Scientist: One methionine of our target, a bacterial antitoxin, lies among the hydrophobic side chains of a helical minibinder.

The target sequence is: MTTLNVTEARANLYKLIDDTTVNHEPVVITGKRGNAVLLAEDDWNAINETLHLLSVPGMRESIVEGMQESIDSAATELNW

The starting binder is: SNPIIEMFRGFRRIFKELGGSMMDIVKLVLVIIKKYAPDGPPTEEQKEHIRSLGRVFFRAADIDPEEGLKALEEEAAKQ

Co-folded model of the target and the binder:
């Protein structure tokens, strides 16, 4: 995870926004009063939605079990 | 680092390595639906959870969630 101090982050703000949007890599910004995380808005939304999804009873287990199946075998159970 | 961020990055890596198309992800979501709601048609609440799952997976695969959800709902309606 990339870490910059406030001065470096301020000097590079446009590049940091571009980099987080392209690479989806959060940036830690360190300062005297505390630290912060910069991340793309799409990644923020995805994190919040994933957090909600994992709170749904049975959903985590269903994802784990479903992802263990081959994509090739997935269509045979749905019977179009 | 945040465990949720790391899990989402894991999805991105898996989908990129598998070369998954939009329809492959739709099929995976439908498999998960059968495990999540095995006893019949999902309730409206369960459908919202399934849409949320779809959005997470489509975003991880760099697919427009709106387009992905349209395809998902069309395929699910054929079930």
């Amino acid at each position: 995870m990339t870490t910059l101090n406030v001065t470096e982050a301020r000097a590079n703000l446009y590049k940091l926004i571009d980099d987080t949007t392209v690479n989806h890599e959060p940036v830690v910004i360190t300062g005297k009063r505390g630290n912060a995380v910069l991340l793309a808005e799409d990644d923020w939304n995805a994190i919040n939605e994933t957090l909600h999804l994992l709170s749904v009873p049975g959903m985590r287990e269903s994802i784990v079990e479903g992802m263990q199946e081959s994509i090739d075998s997935a269509a045979t159970e749905l019977n179009w | 680092s945040n465990p949720i961020i790391e899990m989402f990055r894991g999805f991105r890596r898996i989908f990129k390595e598998l070369g998954g198309s939009m329809m492959d992800i739709v099929k995976l979501v439908l498999v998960i639906i059968k495990k999540y709601a095995p006893d019949g048609p999902p309730t409206e609440e369960q459908k919202e959870h399934i849409r949320s799952l779809g959005r997470v997976f489509f975003r991880a695969a760099d697919i427009d969630p709106e387009e992905g959800l349209k395809a998902l709902e069309e395929e699910a309606a054929k079930q």

Colleague: That is target Met67. Every judgment of binding here comes from a predicted interface, so structures and outcomes alike are computed, not measured.

Scientist: Might the p.Ile32Met variant be expected to bind more poorly than the start?

Colleague: Yes, poorer binding is expected. In binder helix 2, Ile32 rests against target Ser62, Ile63 and Gly66. Its compact, branched shape may suit the shallow surface at that glycine, but methionine cannot be placed reliably for comparison.

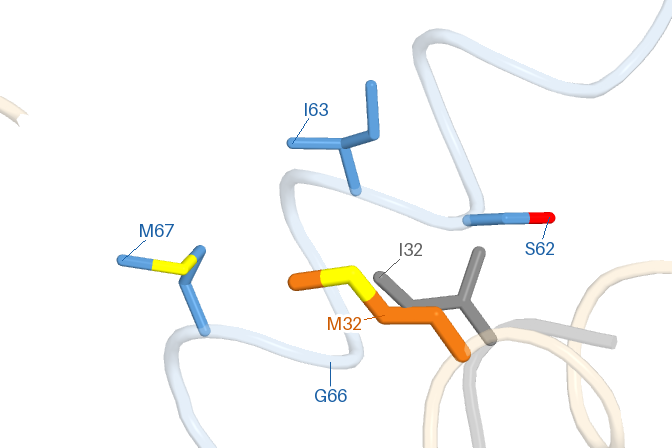
The p.Ile32Met site with target Ser62, Ile63, Gly66 and Met67, showing the old side chain in gray, the new in orange and target residues in blue. Dashes in these pictures mark polar contacts in a single prediction; the text goes by what most predictions agree on, which may be fewer bonds.

Scientist: Would p.Ser52Leu help or hurt the interaction?

Colleague: Neither, really, in the prediction. In binder helix 3, serine hydrogen-bonds to target Glu49. Leucine gives up that bond while touching target Glu49, His52 and Leu53, perhaps an even trade.

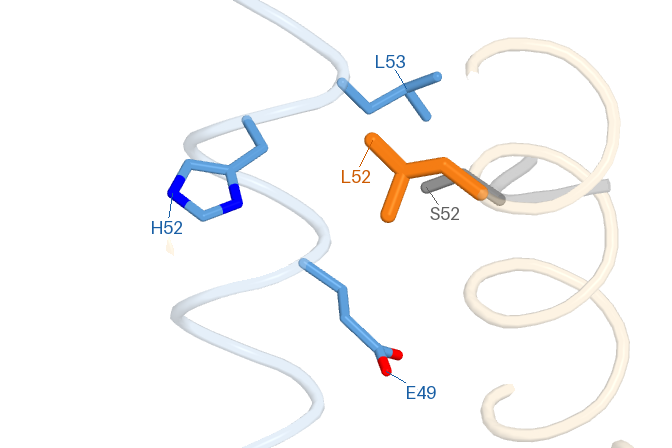
The p.Ser52Leu site with target Glu49, His52 and Leu53.

Scientist: Should p.Glu75Trp go into the affinity-maturation round?

Colleague: It is optional; predicted binding seems unaffected. The glutamate in binder helix 4 has no lasting target contact, and tryptophan, for all its size, only grazes target Leu78.

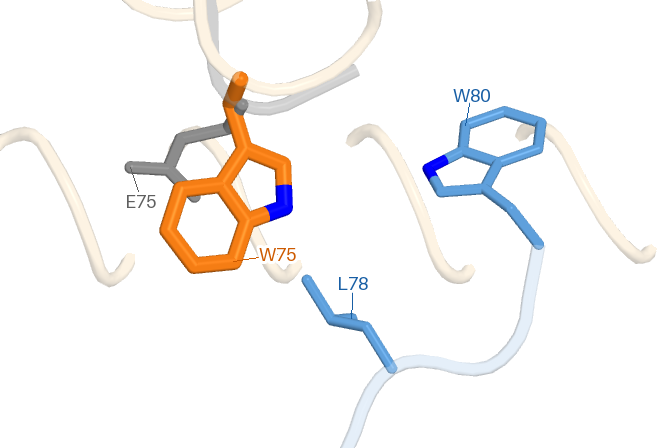
The p.Glu75Trp site with target Leu78 and Trp80.

Scientist: Is the p.Lys78Ile variant a stronger or weaker binder?

Colleague: Neither; it is modelled as about on par. This position lies in the binder's terminal loop, where neither side chain settles against the target.

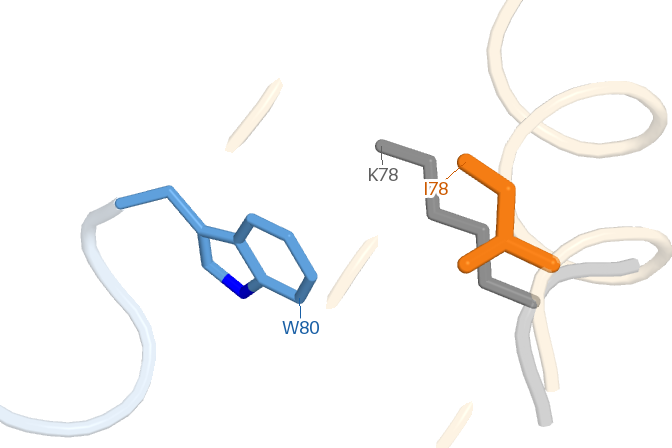
The p.Lys78Ile site with target Trp80.

Scientist: Would p.Lys35Ser leave it binding any differently?

Colleague: Yes, more weakly, by prediction. Lys35 in binder helix 2 lies along target Ser62, Glu65 and Gly66 and forms a salt bridge with Glu69. Serine's placement is uncertain, but it probably lacks the necessary reach and charge. The start remains the current lead.

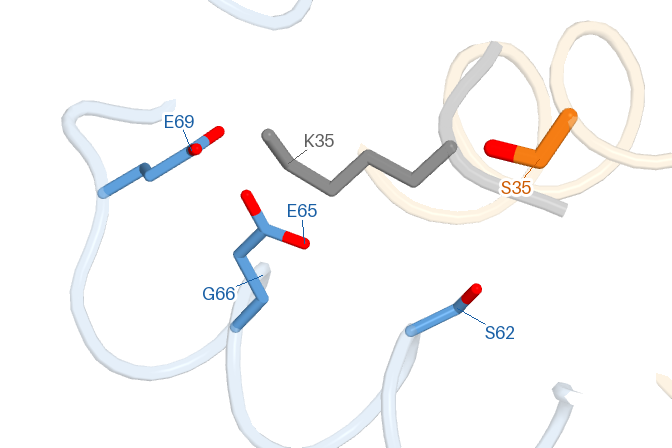
The p.Lys35Ser site with target Ser62, Glu65, Gly66 and Glu69.

Scientist: Might the p.Arg9Phe variant be expected to bind more poorly?

Colleague: No; it is predicted to bind better and becomes the current lead. Arginine in binder helix 1 forms a salt bridge with target Glu25 and touches Pro26. Phenylalanine loses the bridge but covers target Pro26, Leu39, Asp43 and Ile47. Burying that largely nonpolar patch seems worth more than the charge pair.

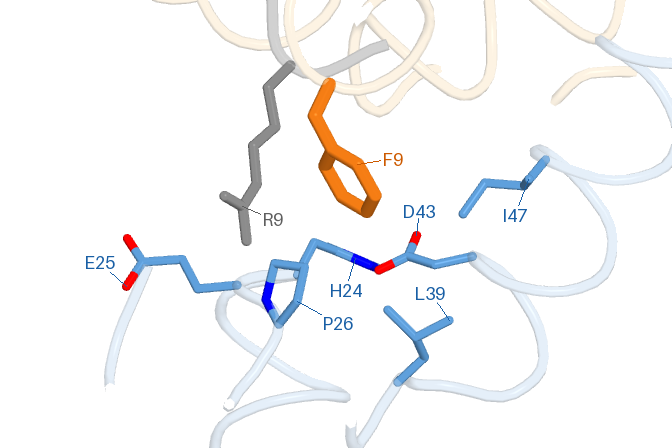
The p.Arg9Phe site with target Glu25, Pro26, Leu39, Asp43 and Ile47.

Scientist: Would p.Phe9Val help or hurt?

Colleague: It is expected to hurt. Valine keeps none of the ring's steady contacts, which suggests that a hydrophobic side chain here must also be long enough to reach the patch.

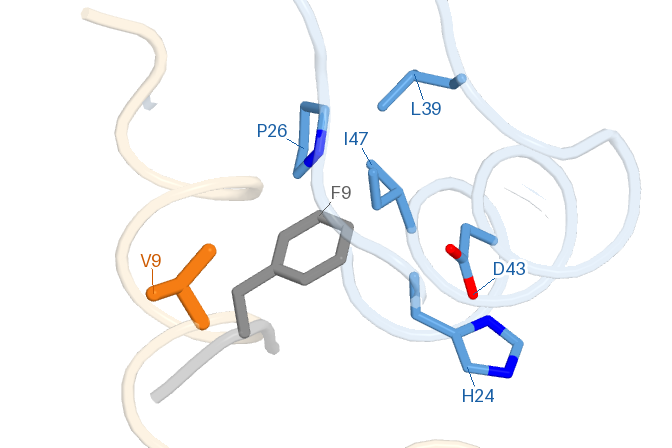
The p.Phe9Val site with target Pro26, Leu39, Asp43 and Ile47.

Scientist: Should p.Phe57Val go into the maturation round?

Colleague: No; it seems to undermine predicted binding. Phe57 in binder helix 3 reaches target Ile63 and Met67, and valine apparently falls short of both. Contacts also shift elsewhere, so the cause may not be purely local.

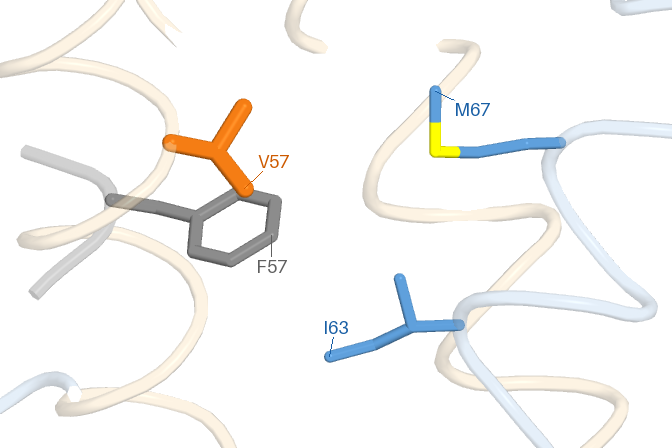
The p.Phe57Val site with target Ile63 and Met67.

Scientist: Is the p.Phe8Tyr variant stronger or weaker than the current lead?

Colleague: Stronger, as modelled, and it is carried forward. The ring in binder helix 1 stays against target Ala46 and Ile47 and now also meets Asp43, which loses its salt bridge with binder Arg12. Tyrosine's hydroxyl plausibly suits this acidic edge of a nonpolar surface.

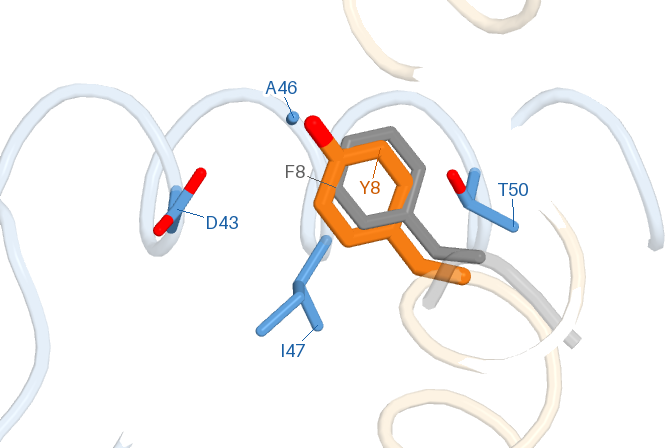
The p.Phe8Tyr site with target Asp43, Ala46, Ile47 and Thr50.

Scientist: Would p.Ile5Ala make it bind any differently?

Colleague: Yes, more strongly in the prediction, so this becomes the current lead. Both side chains touch target Ile47 from binder helix 1, and the contacts do not explain the gain.

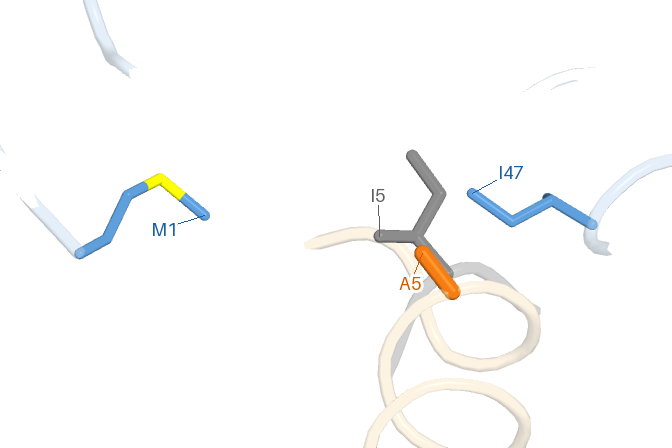
The p.Ile5Ala site with target Met1 and Ile47.

Scientist: Might the p.Gly20Met variant bind more poorly?

Colleague: No; similar binding is expected. This binder loop position makes no persistent target contact as either glycine or methionine.

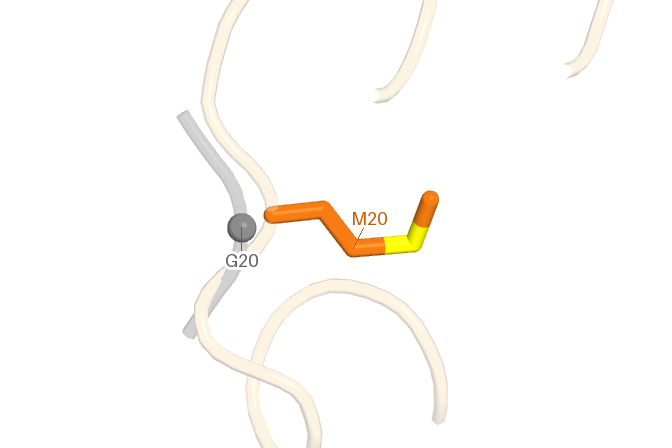
The p.Gly20Met site, with no target residue near enough to draw.

Scientist: Would p.Phe9Ala/p.Phe57Leu help or hurt?

Colleague: It is predicted to hurt a great deal. It removes the binder rings lying against target Pro26, Asp43 and Ile47 and against target Ile63 and Met67. Lost packing is a likely cause, but neither replacement can be positioned with confidence, and their shares of the damage cannot be separated.

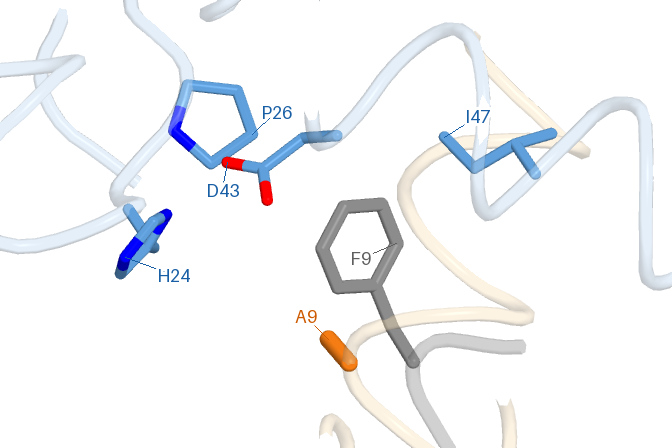
The p.Phe9Ala site with target His24, Pro26, Asp43 and Ile47.

Scientist: Should p.Tyr36Phe go into the maturation round?

Colleague: Optional; computed binding seems unaffected, and the current lead keeps tyrosine. From binder helix 2, either ring contacts target Val56 and Met59. Phenylalanine adds target Gly58 and lacks the backbone hydrogen bond with Ser62, so that bond appears dispensable.

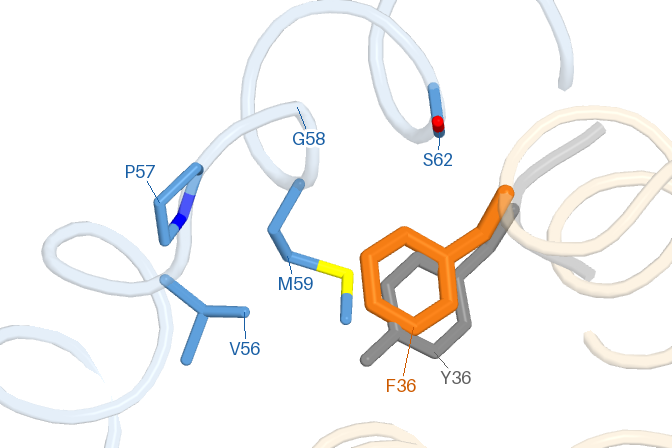
The p.Tyr36Phe site with target Val56, Gly58, Met59 and Ser62.

Scientist: Is the p.Ile14Met variant a stronger or weaker binder?

Colleague: Neither; it is predicted to be about level with the current lead. In binder helix 1, methionine keeps isoleucine's contact with target Met67 and adds Ile71, to no evident benefit. Isoleucine stays.

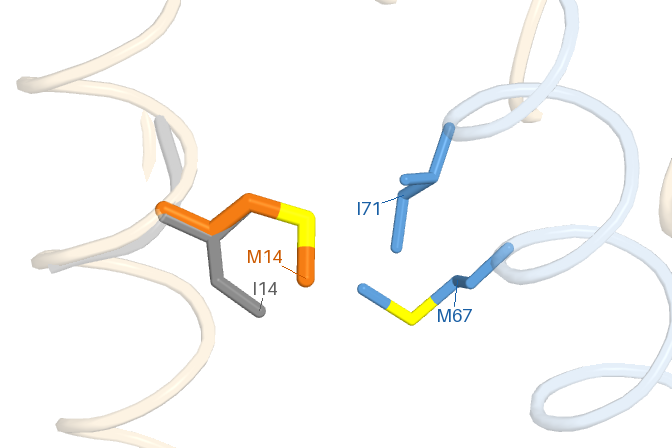
The p.Ile14Met site with target Met67 and Ile71.

Scientist: Would p.Ile4Ala/p.Ile33Ala leave it binding any differently?

Colleague: Yes, more strongly, as modelled, and both are carried forward. Ala4 in binder helix 1 retains target Thr50 and Leu51 but lets go of Ile47. Ala33 in binder helix 2 meets target Leu78, whereas isoleucine has no steady partner. Smaller side chains may let the chains settle together, though neither substitution can be credited alone.

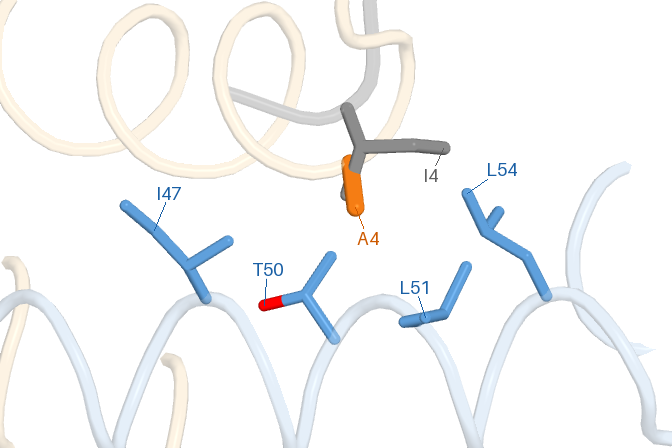
The p.Ile4Ala site with target Ile47, Thr50, Leu51 and Leu54.

Scientist: Might the p.Phe57Met variant be expected to bind more poorly?

Colleague: No; predicted binding is similar, and phenylalanine stays. The ring sits against target Met67, which methionine only brushes. Its length may fill the space better than valine does, although the surrounding binder differs between those comparisons.

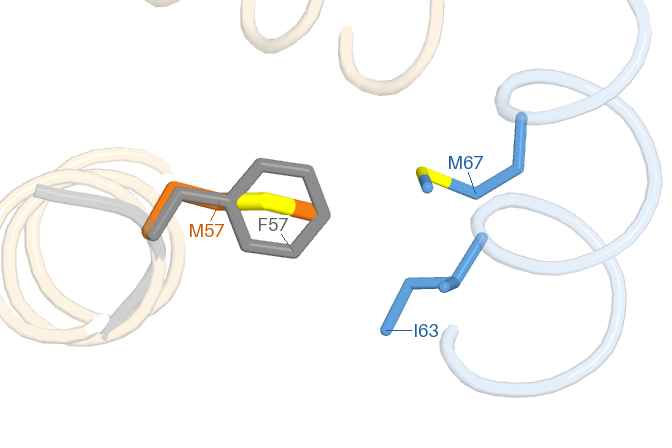
The p.Phe57Met site with target Ile63 and Met67.

Scientist: Which design comes out best overall?

Colleague: The one carrying p.Ile4Ala/p.Ile5Ala/p.Phe8Tyr/p.Arg9Phe/p.Ile33Ala. It is predicted to bind far better than the start, with a confidently modelled interface.

Its sequence is: SNPAAEMYFGFRRIFKELGGSMMDIVKLVLVIAKKYAPDGPPTEEQKEHIRSLGRVFFRAADIDPEEGLKALEEEAAKQ

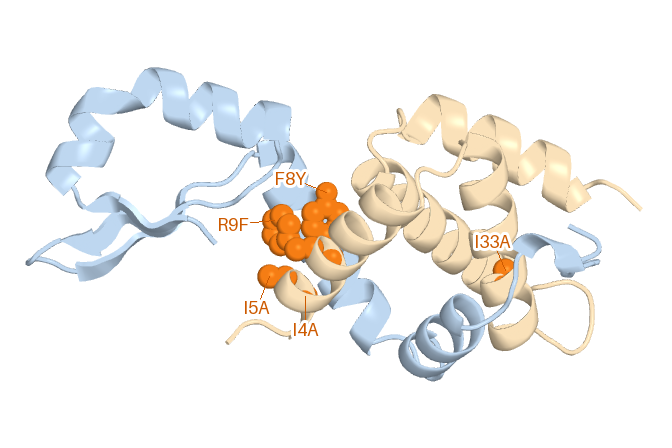
The whole final complex, with the target pale blue, the binder pale orange and side chains that differ from the start as orange spheres.

Scientist: So what does this target want from a binder?

Colleague: The predictions favor aromatic side chains on the patch around target Pro26, Asp43 and Ile47. Binder Phe9 covers it, alongside Tyr8, which hydrogen-bonds to target Asp43 in the final model. They favor small alanine at binder position 5, and at 4 and 33 as a pair.

Along the target stretch from Ser62 to Glu69, they favor the binder's branched Ile32, its long, positive Lys35, and a sizeable hydrophobic residue at 57, either phenylalanine or methionine. Binder position 36 accepts tyrosine or phenylalanine against target Val56 and Met59.

They argue against valine at binder positions 9 or 57, shrinking both rings together, methionine at 32 and serine at 35. Adding hydrophobic side chains where the binder hardly meets the target, at 20, 75 or 78, brings no predicted gain.